Designing a minibinder against TsaE

The surface covered on TsaE, a bacterial tRNA threonylcarbamoyladenosine biosynthesis protein, runs from a set of loops across an exposed strand to a helical patch, mixing greasy side chains with charged ones. The binder lays two helices, 64 residues in all, across it.

Target sequence: MDQSSETRSPQQTVETARAFAASIRPGDVIALSGPLGAGKTLFARGVIAALQGGLDTFQGSPTFALVQEYLTAAFPVYHFDFYRIRNARELFDIGWDEYCSGRAVCIVEWAERFPEVLPGHTRWVTFEITGDELRVIRFSQPGQRGL

Starting binder: MSPEDQRINELFIEIHQILNQIQQILVEEAMTGTPEGIERLKRFRAFKKEFREAWQAFYKRAAQ

Modelled complex:
């Protein structure tokens, strides 16, 4: 069953991200999809901050860095941005398969660019711009692509 | 957490941020596809894993 949230401000996006983070388990891959400015990076910040127990060390979107690692007490957390990736080989060259193995949690912006590298248990979060500060955030069921 | 433990934790975080900057440079090298670049990144990631584990052990004790 798909779930959705309508948000009317950046603060509500962060609150939605915090609520979502309570369900994250080791090994989860969270795929963020949607247009530029739809709130993907802000949502990622909210999730990461929640996983860090409120210790906000967020480094922004890793569009140029490709991957950022965050210190958390329970499991490794990685934040990817696929925007600059030209082909799937580049992801494997930087160790994508090693990052998302085992207990790590991976949060992936622009994940729809390379759905073939994502595991079957990927959780899709899809963002839609419906107004100036209005957004719809949809949470897909496990194994369902958020296209 | 004691004042000393709080300061040590802050230093771990600062060092980790510097390690992420080094990793960014190594990621760009690995993206060129050379075996040497890929291996250098792999070795650095192994070091970062050890750093994270050291921090986790420290943090678990300091937060008790």
């Amino acid at each position: 069953m798909d779930q959705s949230s309508e948000t009317r401000s950046p603060q509500q996006t962060v609150e939605t991200a915090r609520a979502f983070a309570a369900s994250i388990r080791p090994g989860d891959v969270i795929a963020l999809s949607g247009p530029l400015g739809a709130g993907k990076t802000l949502f990622a910040r909210g999730v990461i901050a929640a996983l860090q127990g409120g210790l906000d060390t967020f480094q922004g979107s890793p569009t140029f860095a490709l991957v950022q690692e965050y210190l958390t007490a329970a499991f490794p957390v990685y934040h990817f941005d696929f925007y600059r990736i030209r082909n799937a080989r580049e992801l494997f060259d930087i160790g994508w398969d090693e990052y998302c193995s085992g207990r790590a949690v991976c949060i992936v912006e622009w994940a729809e660019r390379f759905p073939e590298v994502l595991p079957g248990h990927t959780r899709w979060v899809t963002f839609e711009i419906t107004g100036d500060e209005l957004r719809v955030i949809r949470f897909s069921q496990p194994g369902q692509r958020g296209l | 957490m004691s004042p000393e433990d709080q300061r040590i934790n802050e230093l771990f975080i600062e060092i980790h941020q510097i390690l992420n900057q080094i990793q960014q440079i190594l990621v760009e090298e690995a993206m060129t596809g050379t075996p040497e670049g890929i291996e250098r990144l792999k070795r650095f990631r192994a070091f970062k894993k050890e750093f994270r584990e050291a921090w986790q052990a420290f943090y678990k004790r300091a937060a008790q």

All structures and outcomes here come from computation, not experiment. Each round alters the incumbent, the best design so far. Substitutions are always in the binder, and the partners they touch are the target's.

We begin with p.Asn9Gln + p.Ile13Leu + p.Trp55Phe. Asn9 has no steady partner, Ile13 touches target Leu55, and Trp55 lies against Leu71, Thr72 and Ala73. Would you expect the modelled complex to be destabilised? No, it is likely stabilised, and this becomes the incumbent. All three new residues touch target Leu55; Leu13 also reaches Thr57 and Leu71, and Phe55 keeps Leu71. Packing around these leucines may improve, though no single substitution can be credited.

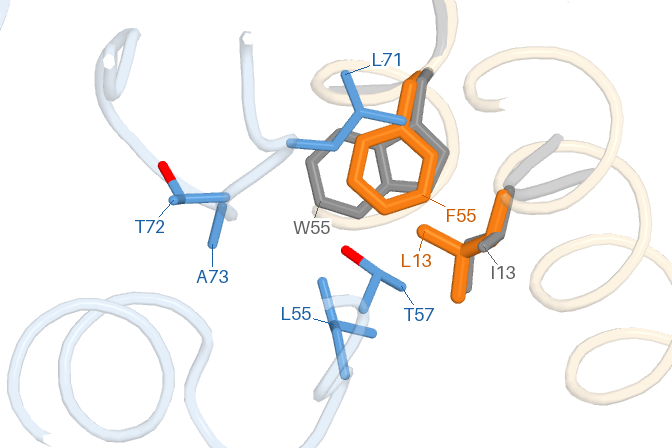
Binder p.Trp55Phe and p.Ile13Leu near target Leu55, Thr57 and Leu71, with old side chains gray, new ones orange and target residues blue. Here and below, any dashes link polar atoms that lie close in one sampled model; a bond that most other predictions lack is treated as absent in the text.

In p.Glu28Leu + p.Phe51Met, Glu28 starts out salt-bridged to Arg84, and Phe51 grazes Leu71. Is the predicted effect on affinity enhancing, neutral or detrimental? Neutral, so the incumbent stays. Leu28 only brushes Phe64 and Met51 has no steady partner, suggesting that the lost bridge contributes little.

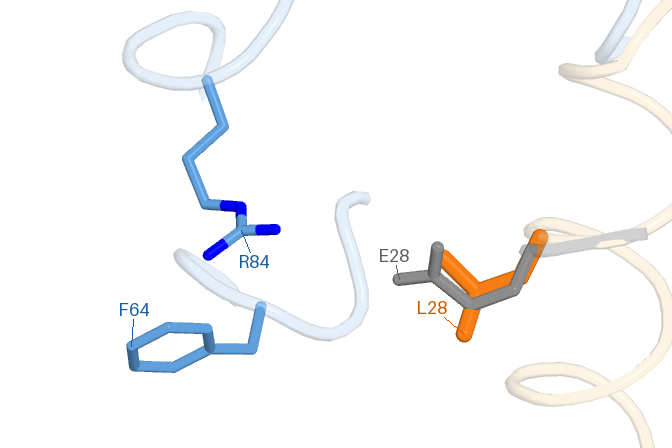
Binder p.Glu28Leu with target Phe64 and Arg84.

His16 rests against Glu69, Tyr70 and Leu71. What does p.His16Asn do to predicted affinity? Nothing discernible, and it is not kept. Asn16 hydrogen-bonds to the Glu69 backbone and still touches Leu71, while binder Asn20 gains a bond to Gln59. Binder Gln9 and Phe55 leave target Leu55, however, so gains and losses may cancel.

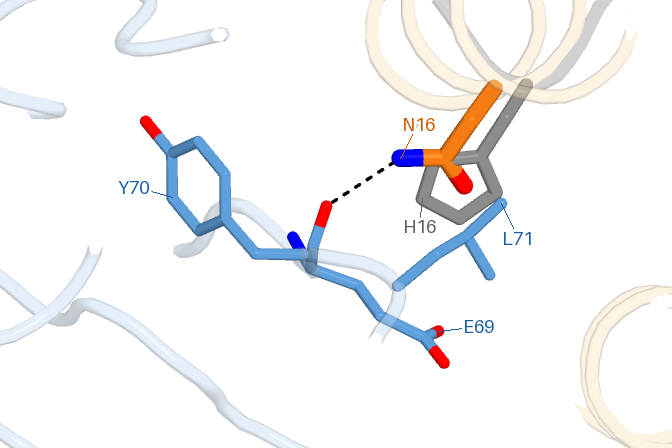
Binder p.His16Asn with target Glu69, Tyr70 and Leu71.

On the second helix, Ile38 sits against Asp93 and Leu41 against Ile94. Does p.Ile38Tyr + p.Leu41Tyr impair binding in the model? Yes, it does. Both tyrosines keep those partners, and Tyr41 adds a bond to the Ile94 backbone, but binder Val27 loses Leu66. The rings may be too bulky for the neighbouring helix to stay close.

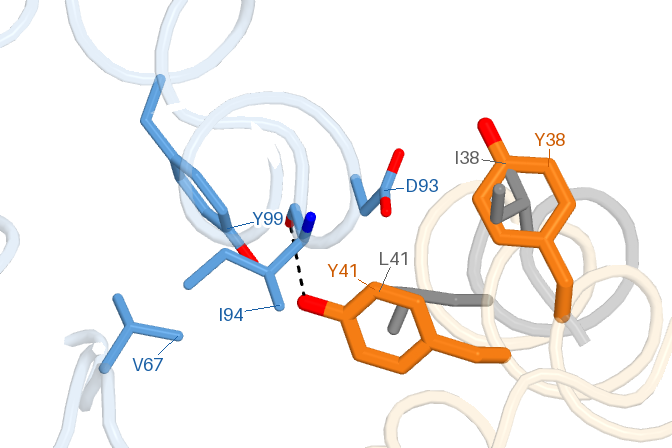
Binder p.Leu41Tyr and p.Ile38Tyr near target Asp93, Ile94 and Tyr99.

Consider p.Arg45Gln + p.Lys48Tyr + p.Gln56Glu. Arg45 forms a salt bridge with Glu98 and a hydrogen bond with Tyr99, Lys48 pairs with Glu69, and Gln56 bonds to the Thr72 backbone. Is the target predicted to be held less tightly? Yes, far less. Gln45 bonds to Tyr99 and the Ile94 backbone, Tyr48 merely leans on Glu69, and Glu56 pairs with Arg103. Stripping positive charge from opposite the target's glutamates, while adding an acid, plausibly costs more than the new contacts repay.

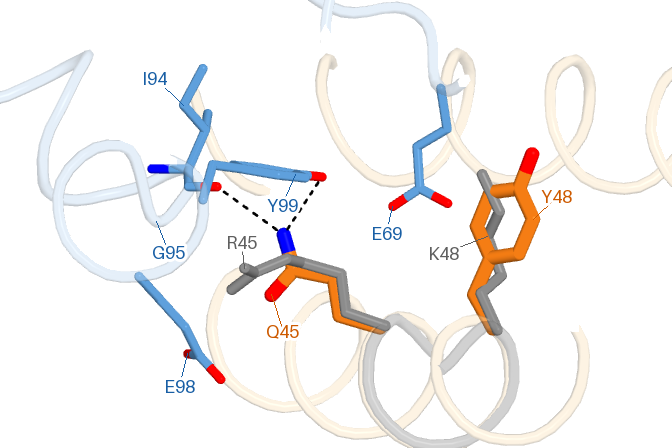
Binder p.Arg45Gln and p.Lys48Tyr near target Glu69, Glu98 and Tyr99.

Now take p.His16Asn + p.Phe47Leu. His16 still lies on Glu69, Tyr70 and Leu71, and Phe47 has no steady partner. Would modelled binding differ from the incumbent's? Yes, it is stronger, and both substitutions go forward. Asn16 repeats its earlier trade of contacts, and binder Ala30 now meets Ile94. Since Asn16 alone was neutral, Leu47 seems to tip the balance. It has no steady target contact either, so it may act through how the helices settle together.

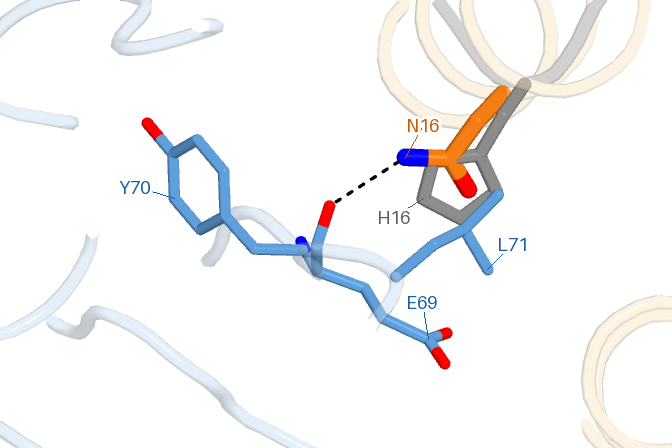
Binder p.His16Asn beside target Glu69, Tyr70 and Leu71.

Gln17 grazes Gln59, Ile38 touches Asp93, and Arg45 engages Glu98, Tyr99 and the Ile94 backbone. Should p.Gln17Asn + p.Ile38Arg + p.Arg45Asn destabilise the modelled complex? No, stability likely stays the same, and so does the incumbent. Asn17 takes over binder Asn20's bond to Gln59, Asn45 bonds to Tyr99, and Arg38 pairs with Asp93. That new salt bridge may offset the lost one, so Arg45 is not indispensable in every setting.

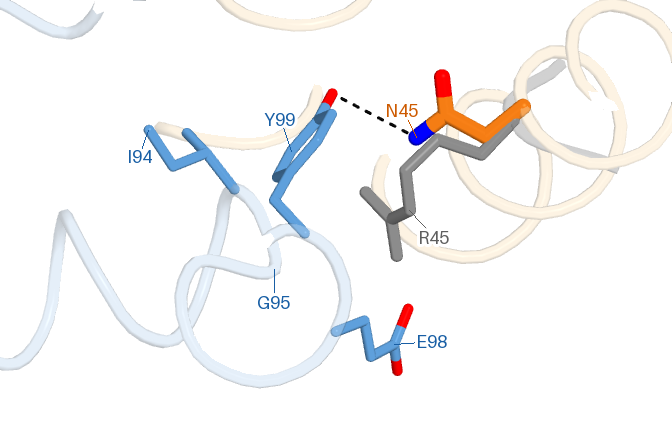
Binder p.Arg45Asn near target Ile94, Glu98 and Tyr99.

With p.Leu13Ile + p.Gln24Asn + p.Ala57Arg, the starting contacts are Leu13 on Thr57 and Leu71, Gln24 on Ala65, and none for Ala57. How would you classify the predicted effect on affinity? Neutral, and nothing is adopted. Ile13 keeps only Thr57, Asn24 keeps Ala65, and Arg57 finds no steady partner. These positions appear to tolerate such changes.

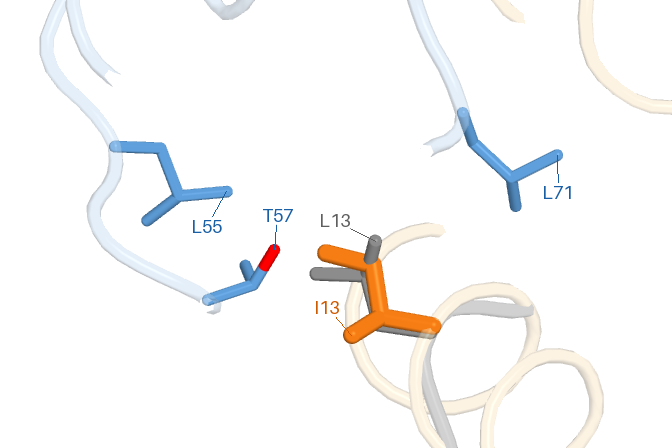
Binder p.Leu13Ile with target Leu55, Thr57 and Leu71.

Phe51 now rests on Leu71, while Arg52 pairs with Glu69, bonds to Tyr78 and lies across Leu71 and Pro76. How does predicted affinity respond to p.Phe51His + p.Arg52His? It decreases. Both histidines touch Leu71, and His52 hydrogen-bonds to Glu69 and the Thr72 backbone, but the salt bridge and the Tyr78 bond disappear. Short, mostly uncharged histidine is probably a poor stand-in for arginine, and a more polar ring at 51 may suit the leucine less.

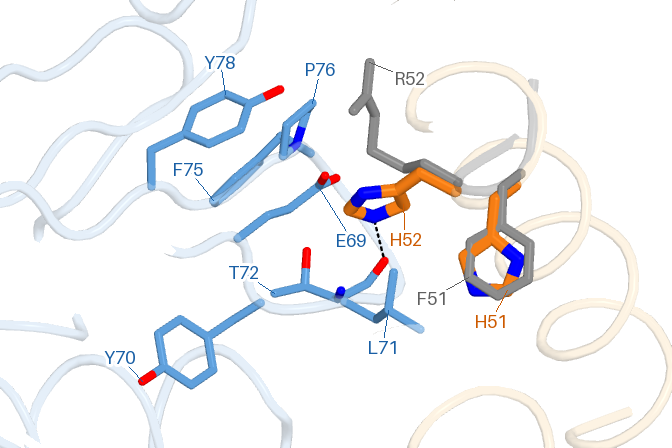
Binder p.Arg52His and p.Phe51His near target Glu69, Leu71, Pro76 and Tyr78.

Next, p.Arg45His + p.Arg52Lys replaces the arginines that pair with Glu98 and Glu69, respectively. Is predicted binding impaired? Yes, severely. His45 retains only Tyr99. Lys52 keeps Glu69 and Tyr78 but no longer covers Leu71 or Pro76, and binder Val27 and Ala30 come off Ile94. Arginine may supply packing as well as charge, although the blame cannot be divided between the sites.

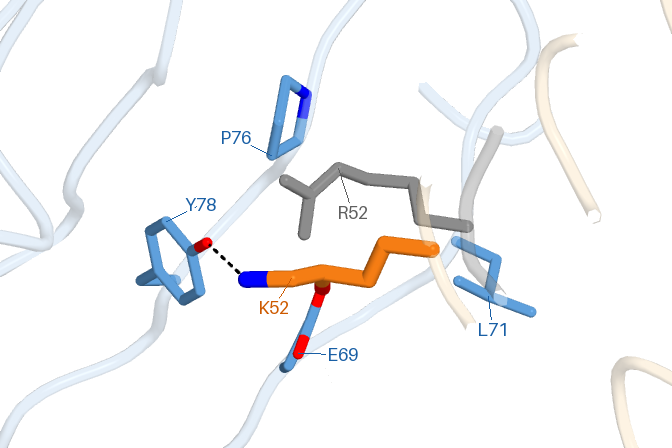
Binder p.Arg52Lys with target Glu69, Leu71, Pro76 and Tyr78.

Gln23 hydrogen-bonds to Tyr99, and Lys48 pairs with Glu69. Will the modelled grip be looser after p.Gln23Phe + p.Lys48Leu? Yes, it loosens. Phe23 lies against Val67 and Tyr99, Leu48 hardly reaches Glu69, and binder Ala30 and Arg45 lose their hold on Ile94. Greasy side chains apparently fail to repay the polar interactions they displace.

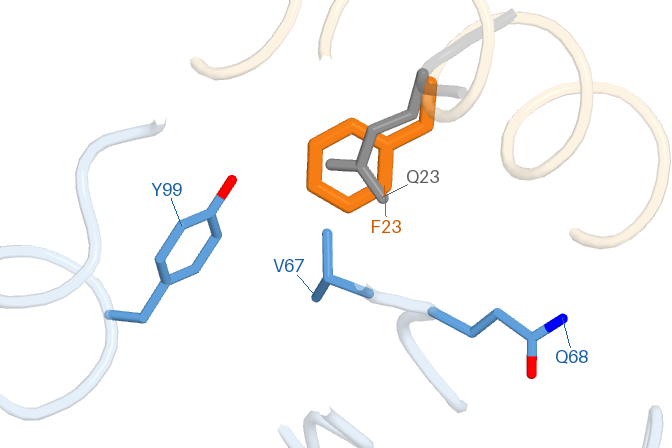
Binder p.Gln23Phe with target Val67, Gln68 and Tyr99.

Phe12 skims Leu71, Gln17 skims Gln59, and Gln56 rests on Ala73. Would p.Phe12Tyr + p.Gln17Leu + p.Gln56Glu make any difference to predicted binding? Yes, it becomes far weaker. The binder cannot be placed reliably, so there are no new contacts to interpret. Glu56 has appeared in another large loss, making it a suspect, but it has not been tested alone.

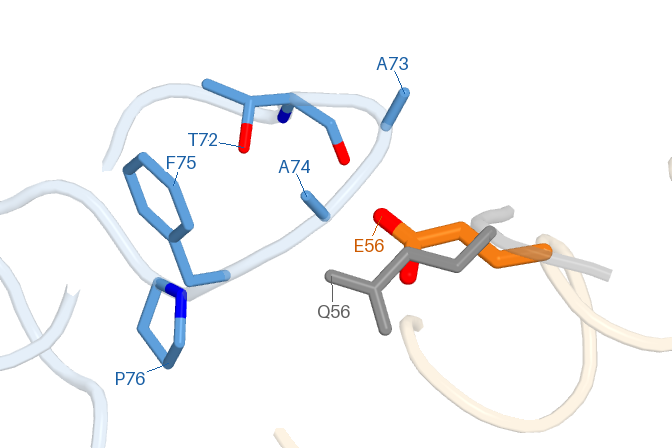
Binder p.Gln56Glu near target Thr72, Ala73 and Ala74, with the variant laid onto the earlier design's pose.

Asn20 hydrogen-bonds to Gln59, Gln68 and the Glu69 backbone, and Lys48 pairs with the Glu69 side chain. Would you expect p.Asn20Tyr + p.Lys48Arg to destabilise the modelled complex? Yes, it likely does. Arg48 preserves the salt bridge, whereas Tyr20 gives up the hydrogen bonds to lie against Pro62, Ala65 and Gln68. Binder Gln23 also loses its Tyr99 bond. A large ring in a small amide's place is the likelier cause.

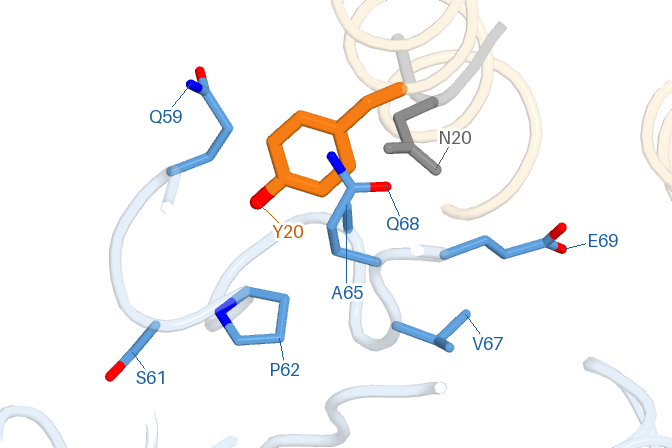
Binder p.Asn20Tyr near target Gln59, Pro62, Ala65, Gln68 and Glu69.

The pair p.Asn20Asp + p.Phe55Val alters that same hydrogen-bonding asparagine and the ring lying on Leu71 and Thr72. Is the expected effect on affinity enhancing, neutral or detrimental? Strongly detrimental. No dependable binding arrangement emerges, so only chemistry can guide us. Aspartate lacks asparagine's side-chain hydrogen-bond donor and brings negative charge near Glu69, while valine is much smaller than phenylalanine. Either could be responsible.

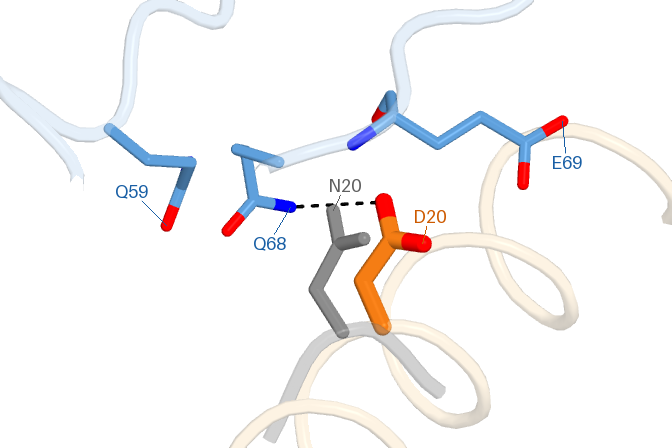
Binder p.Asn20Asp with target Gln59, Gln68 and Glu69.

Gln56 rests on Ala73. What becomes of predicted affinity with p.Gln56Lys alone? It decreases. Lys56 only skims Thr72, Ala73 and Ala74, and the distant binder Ala30 loses Ile94. This uncharged loop offers lysine no acidic partner, and it may prefer a neutral amide.

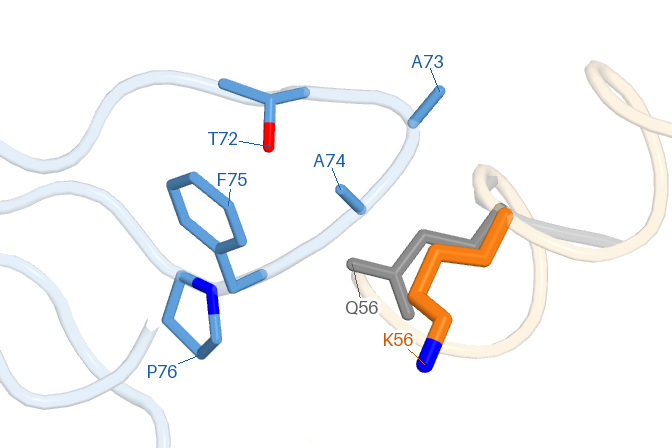
Binder p.Gln56Lys near target Thr72, Ala73 and Ala74.

Take p.Asn20Tyr + p.Arg45Leu + p.Gln56Phe. Asn20 bonds to Gln59, Gln68 and Glu69, Arg45 holds Ile94, Glu98 and Tyr99, and Gln56 touches Ala73. Does modelled binding suffer? Yes, greatly. The binder shifts position: Tyr20 lies on Ala65 and Gln68, Leu45 makes only glancing contacts, Phe56 meets Leu71, and binder Asn16 lets go of Glu69 and Leu71. The lost polar interactions probably helped keep the helices in register.

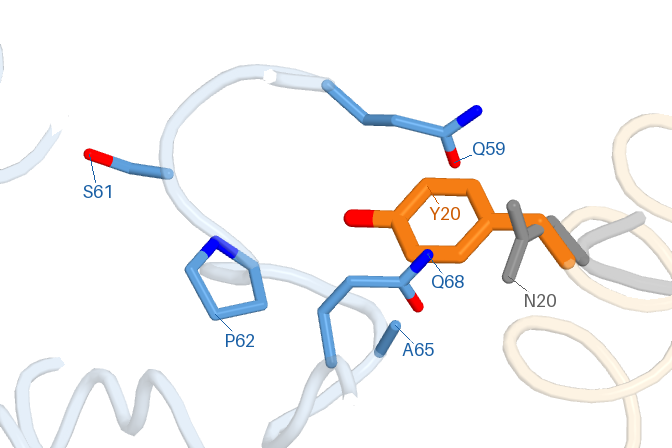
Binder p.Asn20Tyr near target Gln59, Ala65 and Gln68, with the old binder laid onto the new pose.

Binder Phe55 covers Leu71 and Thr72. Is the target expected to be bound less tightly after p.Phe55Leu? Yes, far less tightly. The new leucine touches only Leu71, and binder Leu13, Ala30 and Phe51 lose Thr57, Ile94 and Leu71, respectively. The ring seems to support packing well beyond itself, which would also fit the loss seen in the valine variant.

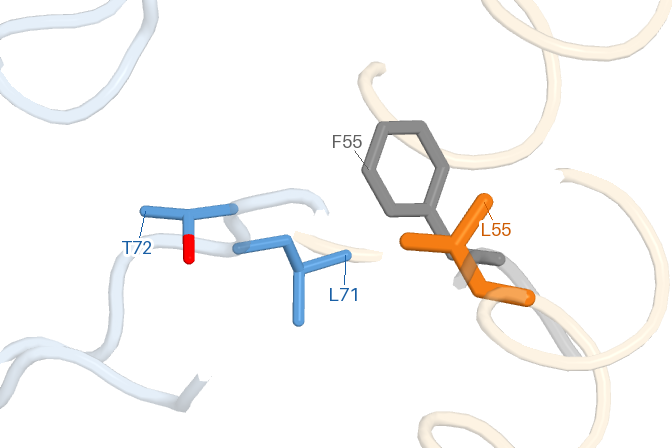
Binder p.Phe55Leu with target Leu71 and Thr72.

Lys48 lies against Glu69 and forms a salt bridge with it. Would p.Lys48Arg by itself change predicted binding? Yes, it strengthens it, giving a new incumbent. Arg48 makes the same kinds of contact, and binder Arg45 stops leaning on Glu98 while keeping its salt bridge. The contacts do not explain the gain, though the broad guanidinium group may engage the carboxylate better. This also points to Tyr20 as the liability when the two were combined.

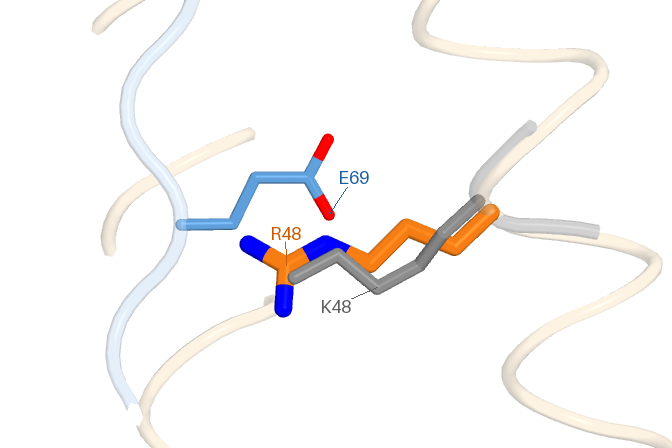
Binder p.Lys48Arg with target Glu69.

That design is the best overall, predicted to bind far better than the start and with a confidently modelled interface. It carries p.Asn9Gln + p.Ile13Leu + p.His16Asn + p.Phe47Leu + p.Lys48Arg + p.Trp55Phe.

Final binder: MSPEDQRIQELFLEINQILNQIQQILVEEAMTGTPEGIERLKRFRALRKEFREAFQAFYKRAAQ

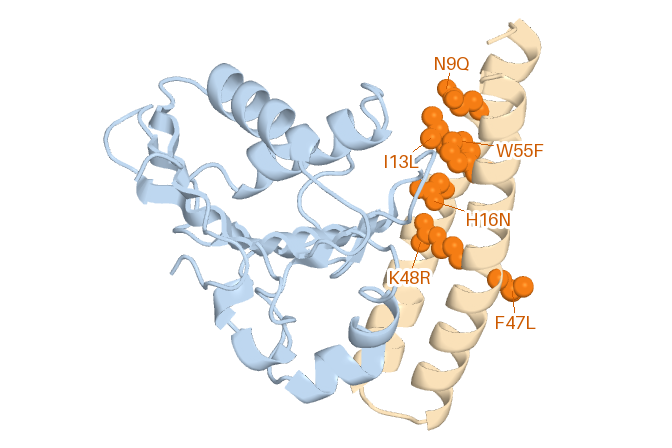
The whole final complex, with the target pale blue, the binder pale orange and side chains that differ from the start as orange spheres.

What, then, does this target want? The predictions favor a binder organised around target Glu69 and Leu71. Binder Asn16 and Asn20 bond to the Glu69 backbone while Arg48 and Arg52 pair with its side chain. Binder Leu13, Phe51 and Phe55 gather on Leu71, and the ring at 55 has the clearest individual support.

Farther along, the predictions favor modest hydrophobic side chains at binder positions 27, 30, 31 and 41 around target Leu66 and Ile94, with Gln23 bonding to target Tyr99. They also favor a positive charge facing the acidic helical patch, as binder Arg45 provides for Glu98, and a neutral glutamine at 56. Binder positions 13, 24, 28 and 57 look more forgiving.

They disfavor leucine at binder position 55 and lysine at 56. On less direct evidence from combined substitutions, they also disfavor a ring or an acid at 20, paired tyrosines at 38 and 41, loss of charge at 48, and replacement of Arg52.